Biochemist: The target is a YaeQ family protein from Pseudoalteromonas: MADLFVFKVRMNIADLFHHAHHQEVFTAALQKAETLEHFVLKLIGFCGLSYLDNVHWLGVREKNQPDVWLENALGQIDVALYVGEPSLSELQKYRKHANKVVCLVADADAWYKDLAPHLIAMQDIRIFSLSADFVSQLAGALSRSLHWDVVIDNGVISVSDKADYYQSEIIKLH

The starting binder is a nanobody: EVQLVESGGGLVQAGGSLRLSCVASGIDLRLHLLAWYRQPPGNERDWVATIIGTSTDYADSVKGRFTVSRDNAKNTLYLQMNSLEPEDTATYYCWDHAHEIWGQGTLVTVSS

In silico complex, binder last:
Amino acid sequence: MADLFVFKVRMNIADLFHHAHHQEVFTAALQKAETLEHFVLKLIGFCGLSYLDNVHWLGVREKNQPDVWLENALGQIDVALYVGEPSLSELQKYRKHANKVVCLVADADAWYKDLAPHLIAMQDIRIFSLSADFVSQLAGALSRSLHWDVVIDNGVISVSDKADYYQSEIIKLH
Amino acid sequence: EVQLVESGGGLVQAGGSLRLSCVASGIDLRLHLLAWYRQPPGNERDWVATIIGTSTDYADSVKGRFTVSRDNAKNTLYLQMNSLEPEDTATYYCWDHAHEIWGQGTLVTVSS
């Protein structure tokens, strides 16, 4: 019986910027009302932080909780990663609970253009954008048993599954 | 507005077959987790089948007899039901995970 849709995930991650190569094997549930694009971006956000120990992400989603986060030795949230396009009001809330806030978006030029004037003084926020086509292609190709070979190199993320190869620039907007 | 509309239910003899359809508007079914549920008379809704991307999954009670599929060009989800048994009698609903919406349901009655 499947009360919650669960992915069996295996990822081989080569993060060449951080000189890390490791394998991650886990199960991940699709959260209530979560889109497949959000889930893909969450996996990618995890890949980007997984070279570090103490990365958290596989829990029941609570209001304002980050999709992926890193705790420091004192148990404080050092980095909080959110998938999506938060409002300025939401960003102000997120900043109160983490030392650094990362937003991971797909093709969000209009959202960022409206937001950018308000972010000039906010050095604790970083925004990364991926190609919407890349995210949609991965979302449409998801299967219950997921096997990704992931390479992060020179501002590009590449994902290979059993059948195909997908690639996107990682654009730093802020 | 996102909308799901089921059809294809009816009265069928035990051992027979029926194909249900669920036509969607306002969403691209290709990019969504979709499911069939059924509600037997006087009981709770039970999960029947799920389709996501290239994966399908089925309740043990229907495995091998039911097949879920979709036609992306028609934005339609299907449930092919074979070797029907009286205990398959239920109102069948399609469901979209991302919007948490149900269709109106279509009644299937399997007579012995």

How does it sit?

Structural biologist: Every structure and binding effect here is computed, with none measured at the bench. Numbering runs sequentially along each chain, without an antibody scheme.

The binder's Leu33 in CDR1 and Thr50 and Ile52 in CDR2 gather around target Phe5. Further along CDR2, Thr54 makes a backbone-to-backbone hydrogen bond with target Leu142, while Ser55 and Asp57 engage target Arg144. In CDR3, His97, Ala98 and Glu100 lie along the target loop from Leu30 to Thr35. This is our first baseline, the best design so far, on which each trial is built.

Biochemist: Is binding impaired by L31V?

Structural biologist: No, it's predicted to be preserved. Binder Leu31 only grazes the target, while the shorter valine rests against target Glu37, Ser136 and Ala139. Those contacts bring no clear benefit, so the baseline stays.

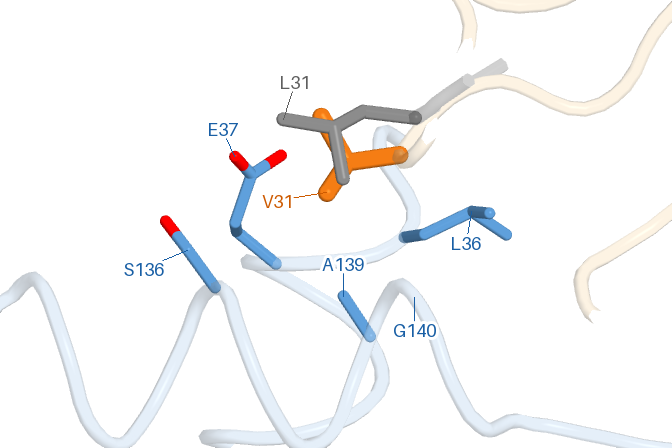
L31V beside target Glu37, Ser136 and Ala139, with the old side chain gray, the new one orange and target residues blue. Throughout, dashed lines are the polar contacts of just the one model drawn; the discussion ignores those that don't recur across predictions.

Biochemist: After L31T and E100Q, does the nanobody bind more or less avidly?

Structural biologist: More avidly, the prediction suggests, and both mutations enter the baseline. Threonine resembles valine in shape and also meets target Ser136 and Ala139, but its hydroxyl allows a hydrogen bond to target Glu37. Binder Gln100 stays against target Lys32 and Ala33, giving up the salt bridge to that lysine. The new hydrogen bond may explain the gain, though either mutation could be responsible.

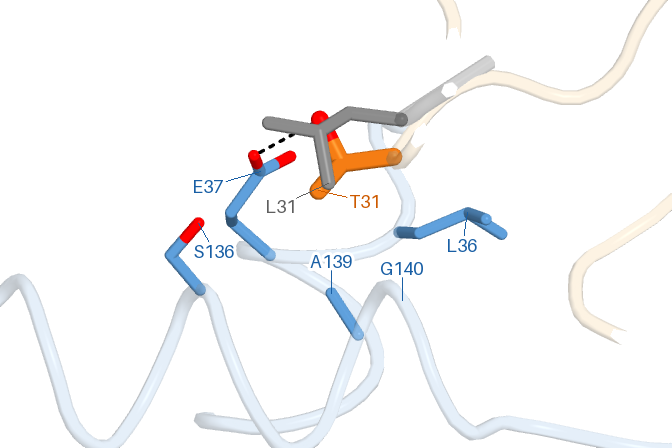
L31T beside target Glu37, Ser136 and Ala139.

Biochemist: Does G53F reduce binding?

Structural biologist: Yes, it sharply reduces predicted binding. Binder Gly53 brushes target Gly140 and Leu142, and with phenylalanine the nanobody cannot be placed reliably. This part of CDR2 may need glycine's small size or backbone freedom. The baseline keeps it.

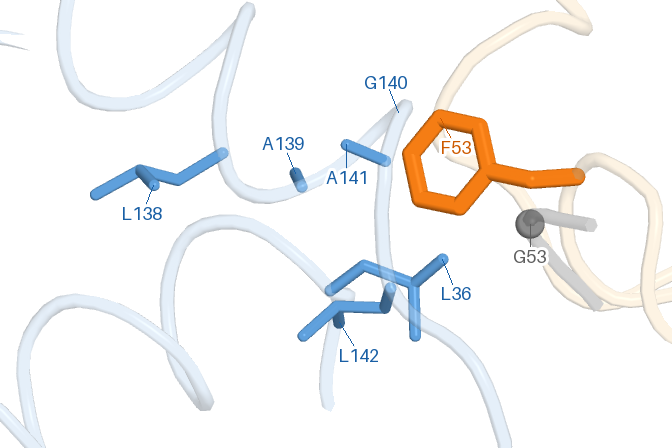
G53F near target Ala139, Gly140 and Leu142.

Biochemist: Does I52T with A98R improve binding?

Structural biologist: No, the pair makes modelled binding far worse and is dropped. In the baseline, binder Ile52 contacts target Phe7, Leu36 and Arg144, and binder Ala98 touches target Thr35. The variant has no dependable pose. Threonine may weaken a largely hydrophobic contact, or arginine may crowd the site alanine occupies.

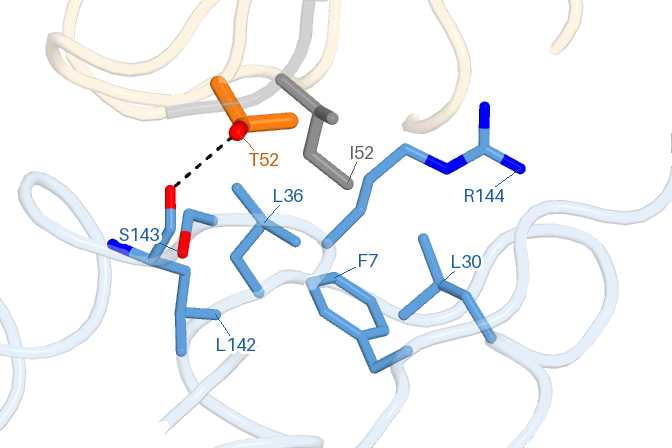
I52T among target Phe7, Leu36 and Arg144.

Biochemist: What are R30Y, T31R and G53N likely to do to binding?

Structural biologist: Likely diminish it greatly, by the prediction, so none is kept. Binder Arg30 and Gly53 only skim the target in the baseline, while Thr31 hydrogen-bonds to target Glu37. An arginine could in principle pair with that glutamate, but no convincing complex emerges, and the three effects cannot be separated.

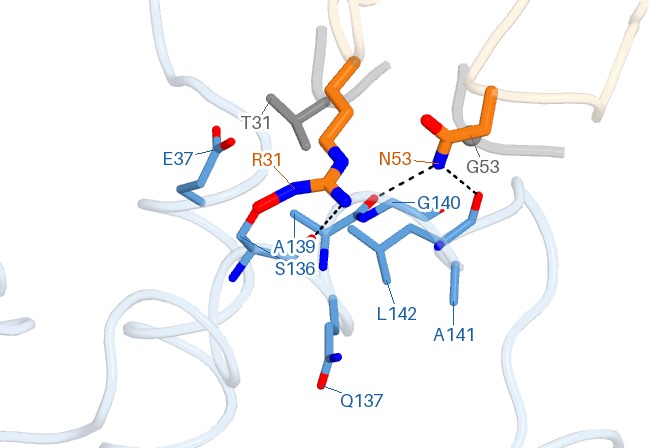
T31R and G53N near target Glu37, Ser136 and Gly140.

Biochemist: Should H97K go into the affinity-maturation round?

Structural biologist: No; it's predicted to undermine binding severely. Binder His97 lies against target Phe5, Leu30, Lys32 and Ala33, and hydrogen-bonds to the backbone of target Gln31 and Ala33. With lysine, the placement becomes uncertain. A flexible, charged chain probably cannot replace a compact ring that both packs and hydrogen-bonds.

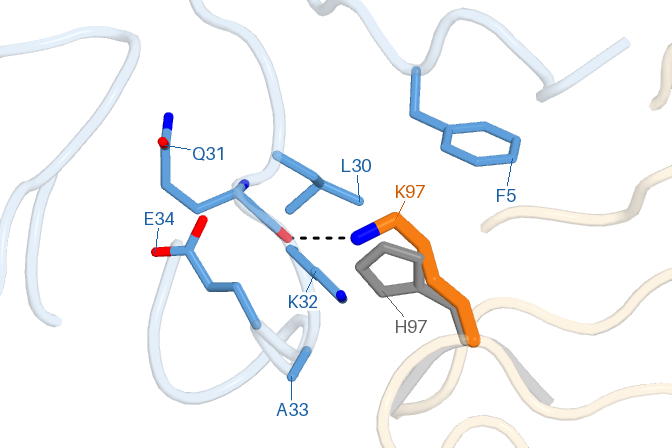
H97K beside target Phe5 and Leu30 through Glu34.

Biochemist: Is binding impaired by I52V, D57E and H97F together?

Structural biologist: Yes, heavily impaired in the prediction, with no reliable pose, so the baseline stands. Valine trims the side chain facing target Phe7 and Leu36, and glutamate lengthens the one paired with target Arg144. Both are conservative changes. I suspect H97F, since a phenyl ring lacks the nitrogens that can bond to the target's backbone, but this trial doesn't isolate it.

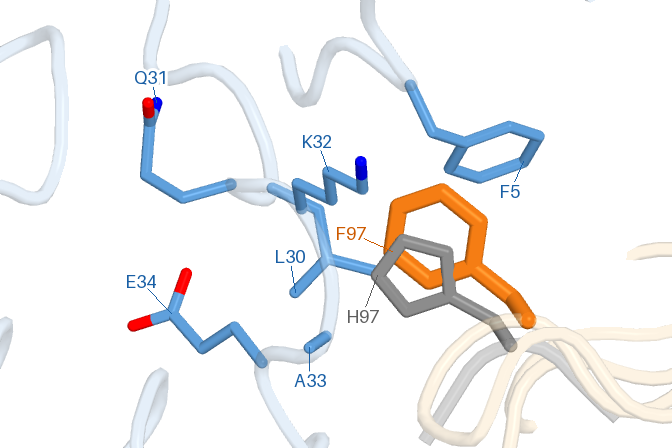
H97F beside target Phe5 and Leu30 through Glu34.

Biochemist: After T54I, is binding more or less avid?

Structural biologist: More avid, as modelled, and T54I joins the baseline. The bond between the binder's backbone and that of target Leu142 survives. Threonine's additional hydrogen bond to that residue goes, but isoleucine packs against target Ser143. Packing seems to be worth more here than the hydroxyl.

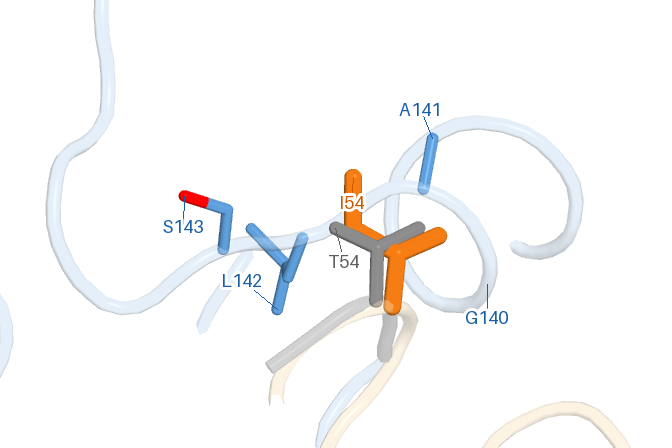
T54I beside target Ala141, Leu142 and Ser143.

Biochemist: Do L33H, G53Q and I54F reduce binding?

Structural biologist: Yes, computed binding falls steeply, and all are discarded. They alter the binder's leucine on target Phe5, its glycine near target Gly140 and its isoleucine on target Ser143. Added polarity at the first or bulk at the others could be responsible, but there is no trustworthy pose to inspect.

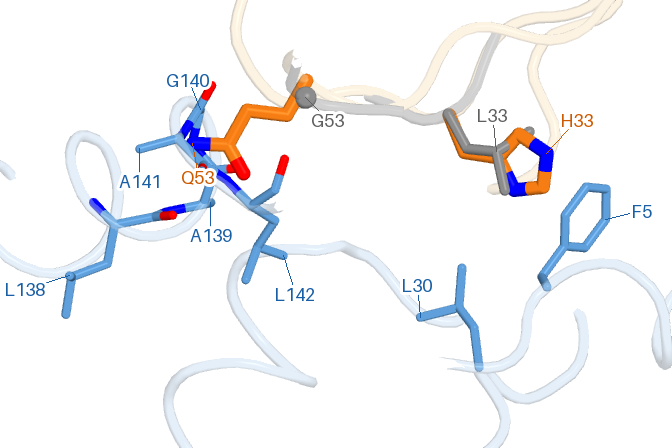
G53Q and L33H with target Phe5, Leu30, Gly140 and Leu142.

Biochemist: Does L33H alone improve binding?

Structural biologist: No, it makes predicted binding far worse, leaving the nanobody without a settled position, so binder Leu33 stays. Its contact with target Phe5 probably needs a nonpolar side chain. This mutation could account for the previous result by itself, though that doesn't clear the other two.

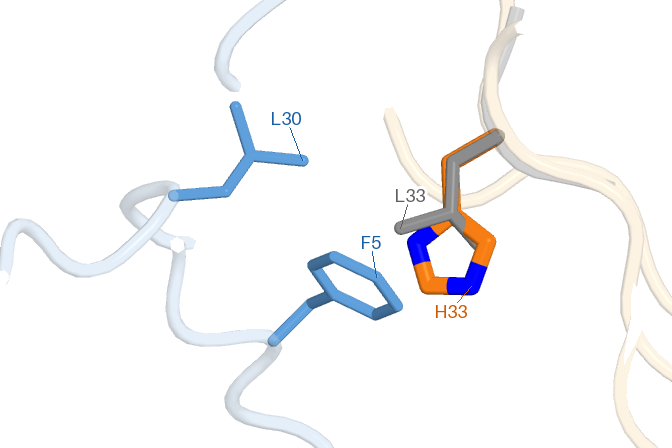
L33H beside target Phe5 and Leu30.

Biochemist: What's L33M likely to do?

Structural biologist: Likely diminish binding, though the predicted loss is smaller than with histidine. Methionine keeps the contact with target Phe5 and reaches target Leu30, but binder Trp95 and His97 both lose touch with that phenylalanine. Leucine's branched shape may suit the surrounding cluster better, and it remains in the baseline.

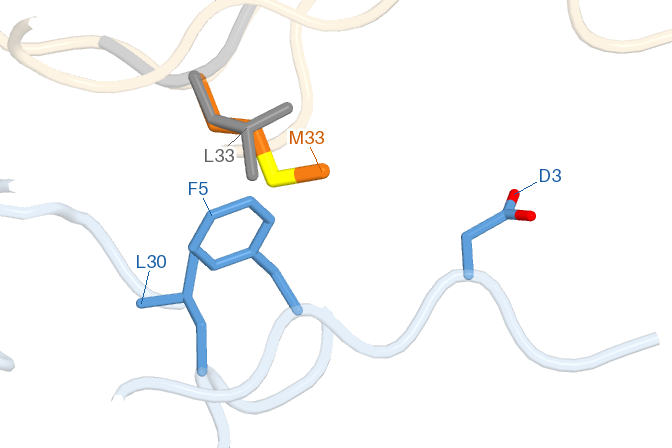
L33M beside target Asp3, Phe5 and Leu30.

Biochemist: Should T31N, T50L and G53N go into affinity maturation?

Structural biologist: No; they're expected to undermine binding badly. Binder Asn31 keeps a hydrogen bond to target Glu37 and adds bonds to target Ser136. Binder Leu50 touches target Arg144 as well as Phe5, and binder Asn53 bonds to the backbone of target Ala139, Gly140 and Leu142.

However, binder Ile54 and Ser55 lose their bonds to the backbone of target Leu142 and Arg144, and binder Trp95 leaves target Phe5. I infer that the new contacts come at the expense of CDR2's more valuable alignment with the target loop.

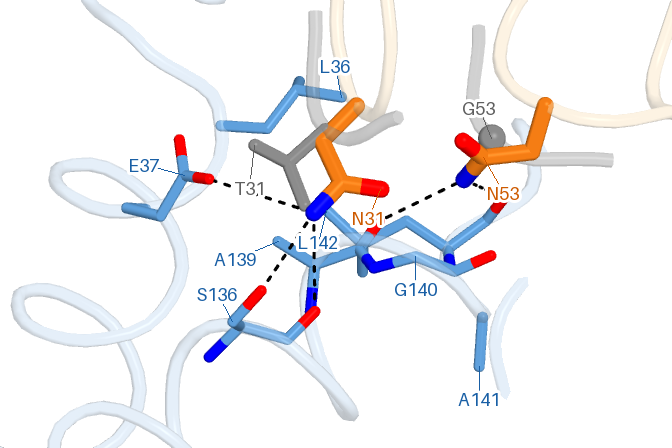
T31N and G53N with target Glu37, Ser136, Gly140 and Leu142.

Biochemist: Is binding impaired by D28T, I52V and D57E?

Structural biologist: Not at all; it's predicted to be enhanced, making this the baseline. Binder residue 28 has no steady target contact before or after. Binder Val52 keeps target Leu36 and trades target Phe7 for Phe5. Binder Glu57 retains the salt bridge to target Arg144 and now packs against both it and target Phe5.

Elsewhere, binder Arg30 gains hydrogen bonds to target Ser136 and contact with target Gly140, while binder Trp95 and His97 come off target Phe5. No single mutation earns the credit, but seeing I52V and D57E tolerated here strengthens the case against H97F.

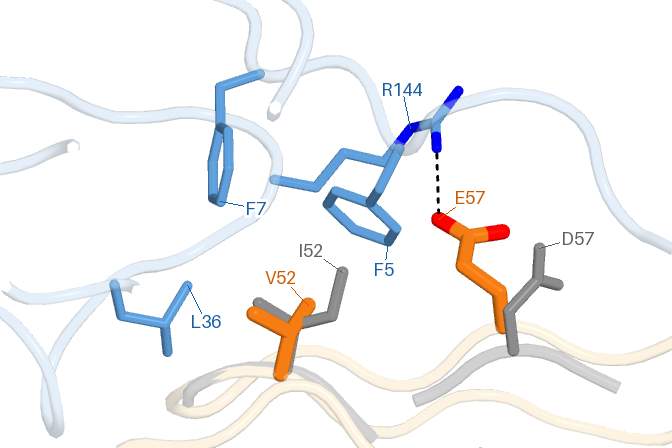
I52V and D57E with target Phe5, Phe7, Leu36 and Arg144.

Biochemist: After G53S, I54L and S55L, does it bind more or less avidly?

Structural biologist: Far less avidly, the prediction suggests, so the baseline holds. These binder residues follow the target from Ala139 to Arg144, with the binder's Ile54 and Ser55 hydrogen-bonding to its backbone. Reshaping all three may spoil that close fit, although the variant's pose is too uncertain to show how.

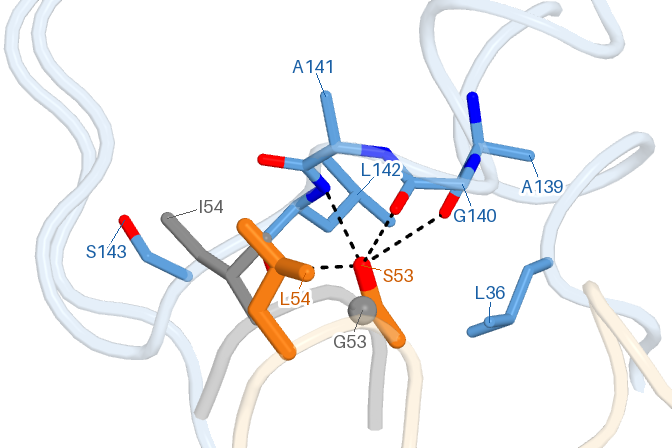
G53S and I54L along target Ala139 through Ser143.

Biochemist: Does R30G reduce binding?

Structural biologist: Yes, it greatly reduces modelled binding, and the arginine stays. Glycine loses the hydrogen bonds to target Ser136, both side chain and backbone, and the contact with target Gly140. Binder Thr31 also slips off that serine, and a new contact between binder His97 and target Glu34 doesn't compensate. The long arginine probably ties CDR1 to this target helix.

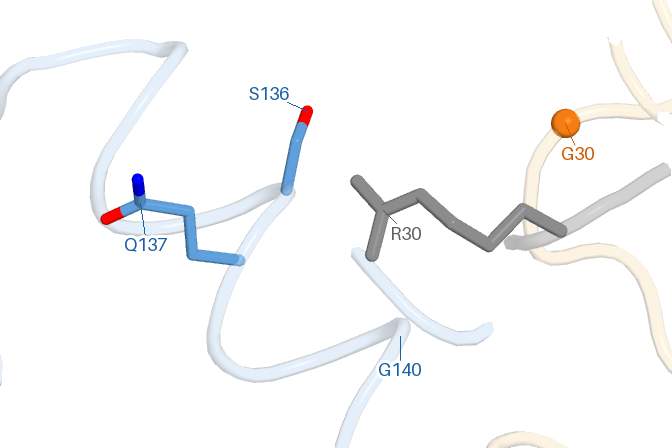
R30G beside target Ser136, Gln137 and Gly140.

Biochemist: Do H32Y, G53W and S55R improve binding?

Structural biologist: No, they make computed binding far worse, with no credible pose, and are left out. In the baseline, binder His32 and Gly53 make only glancing contact, while Ser55 fits against target Ser143 and Arg144. Tryptophan may be too large for the glycine's place, and the new arginine may repel target Arg144.

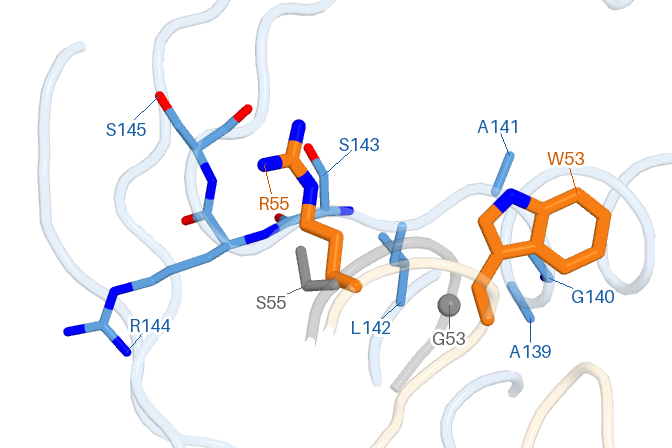
S55R and G53W near target Gly140, Leu142, Ser143 and Arg144.

Biochemist: What are H32S, V52M and T56L likely to do?

Structural biologist: Likely enhance binding, by the prediction, and all three are carried forward. Binder Met52 keeps valine's contacts with target Phe5 and Leu36 and extends to target Phe7, Leu142 and Ser143. Binder residue 32 still only grazes target Leu36, and binder residue 56 still has no steady partner. The binder's Arg30, Leu33 and Tyr37 lose packing against target Gly140, Leu30 and Met1, respectively. A flexible methionine filling a hydrophobic hollow is a plausible explanation, though V52M isn't tested alone.

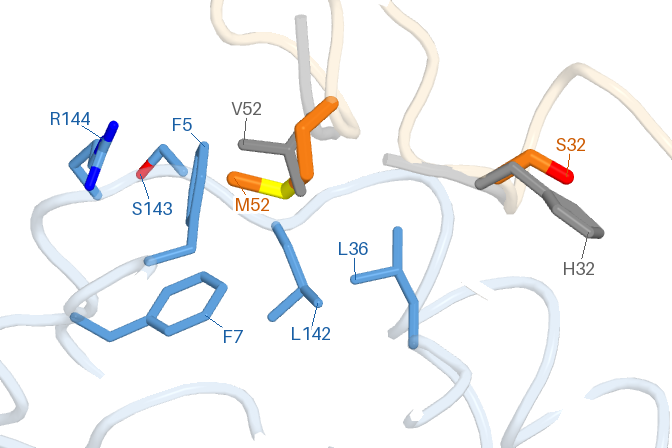
V52M and H32S with target Phe5, Phe7, Leu36 and Leu142.

Biochemist: Which design is best overall?

Structural biologist: That latest baseline: EVQLVESGGGLVQAGGSLRLSCVASGITLRTSLLAWYRQPPGNERDWVATIMGISLEYADSVKGRFTVSRDNAKNTLYLQMNSLEPEDTATYYCWDHAHQIWGQGTLVTVSS

Relative to the start, it carries D28T, L31T, H32S, I52M, T54I, T56L, D57E and E100Q. Its predicted binding is far better, and its interface is modelled with confidence.

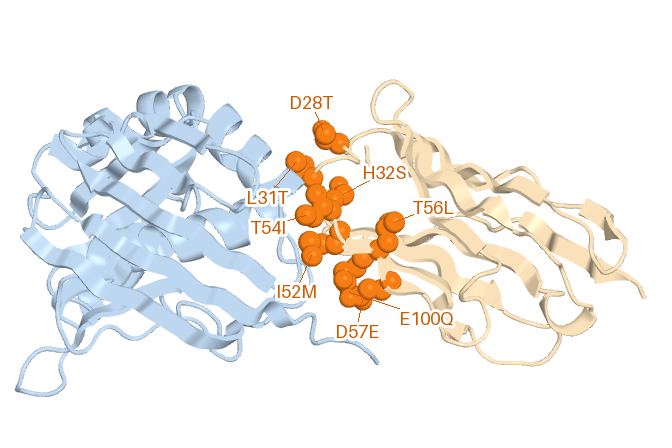
The whole final complex, with the target pale blue, the binder pale orange and side chains that differ from the start as orange spheres.

Biochemist: So what does this target want from a binder?

Structural biologist: The predictions favor a hydrophobic center around target Phe5, Phe7 and Leu36, met by leucine at binder position 33 and a nonpolar residue at 52, methionine in the best design. Polar anchors surround it: binder Arg30 on target Ser136, binder Thr31 on target Glu37, an acidic residue at binder 57 on target Arg144, and binder His97 on the backbone of target Gln31, Ala33 and Glu34. They also favor CDR2 lying close along target Leu142 to Arg144, using binder Gly53, Ile54 and Ser55.

They disfavor removing binder Arg30, replacing His97, or exchanging Leu33 for histidine or even methionine. Every variant replacing binder Gly53 also fares far worse, though only phenylalanine is tested alone. And they caution against adding hydrogen bonds at the cost of those already holding CDR2 to the target's backbone.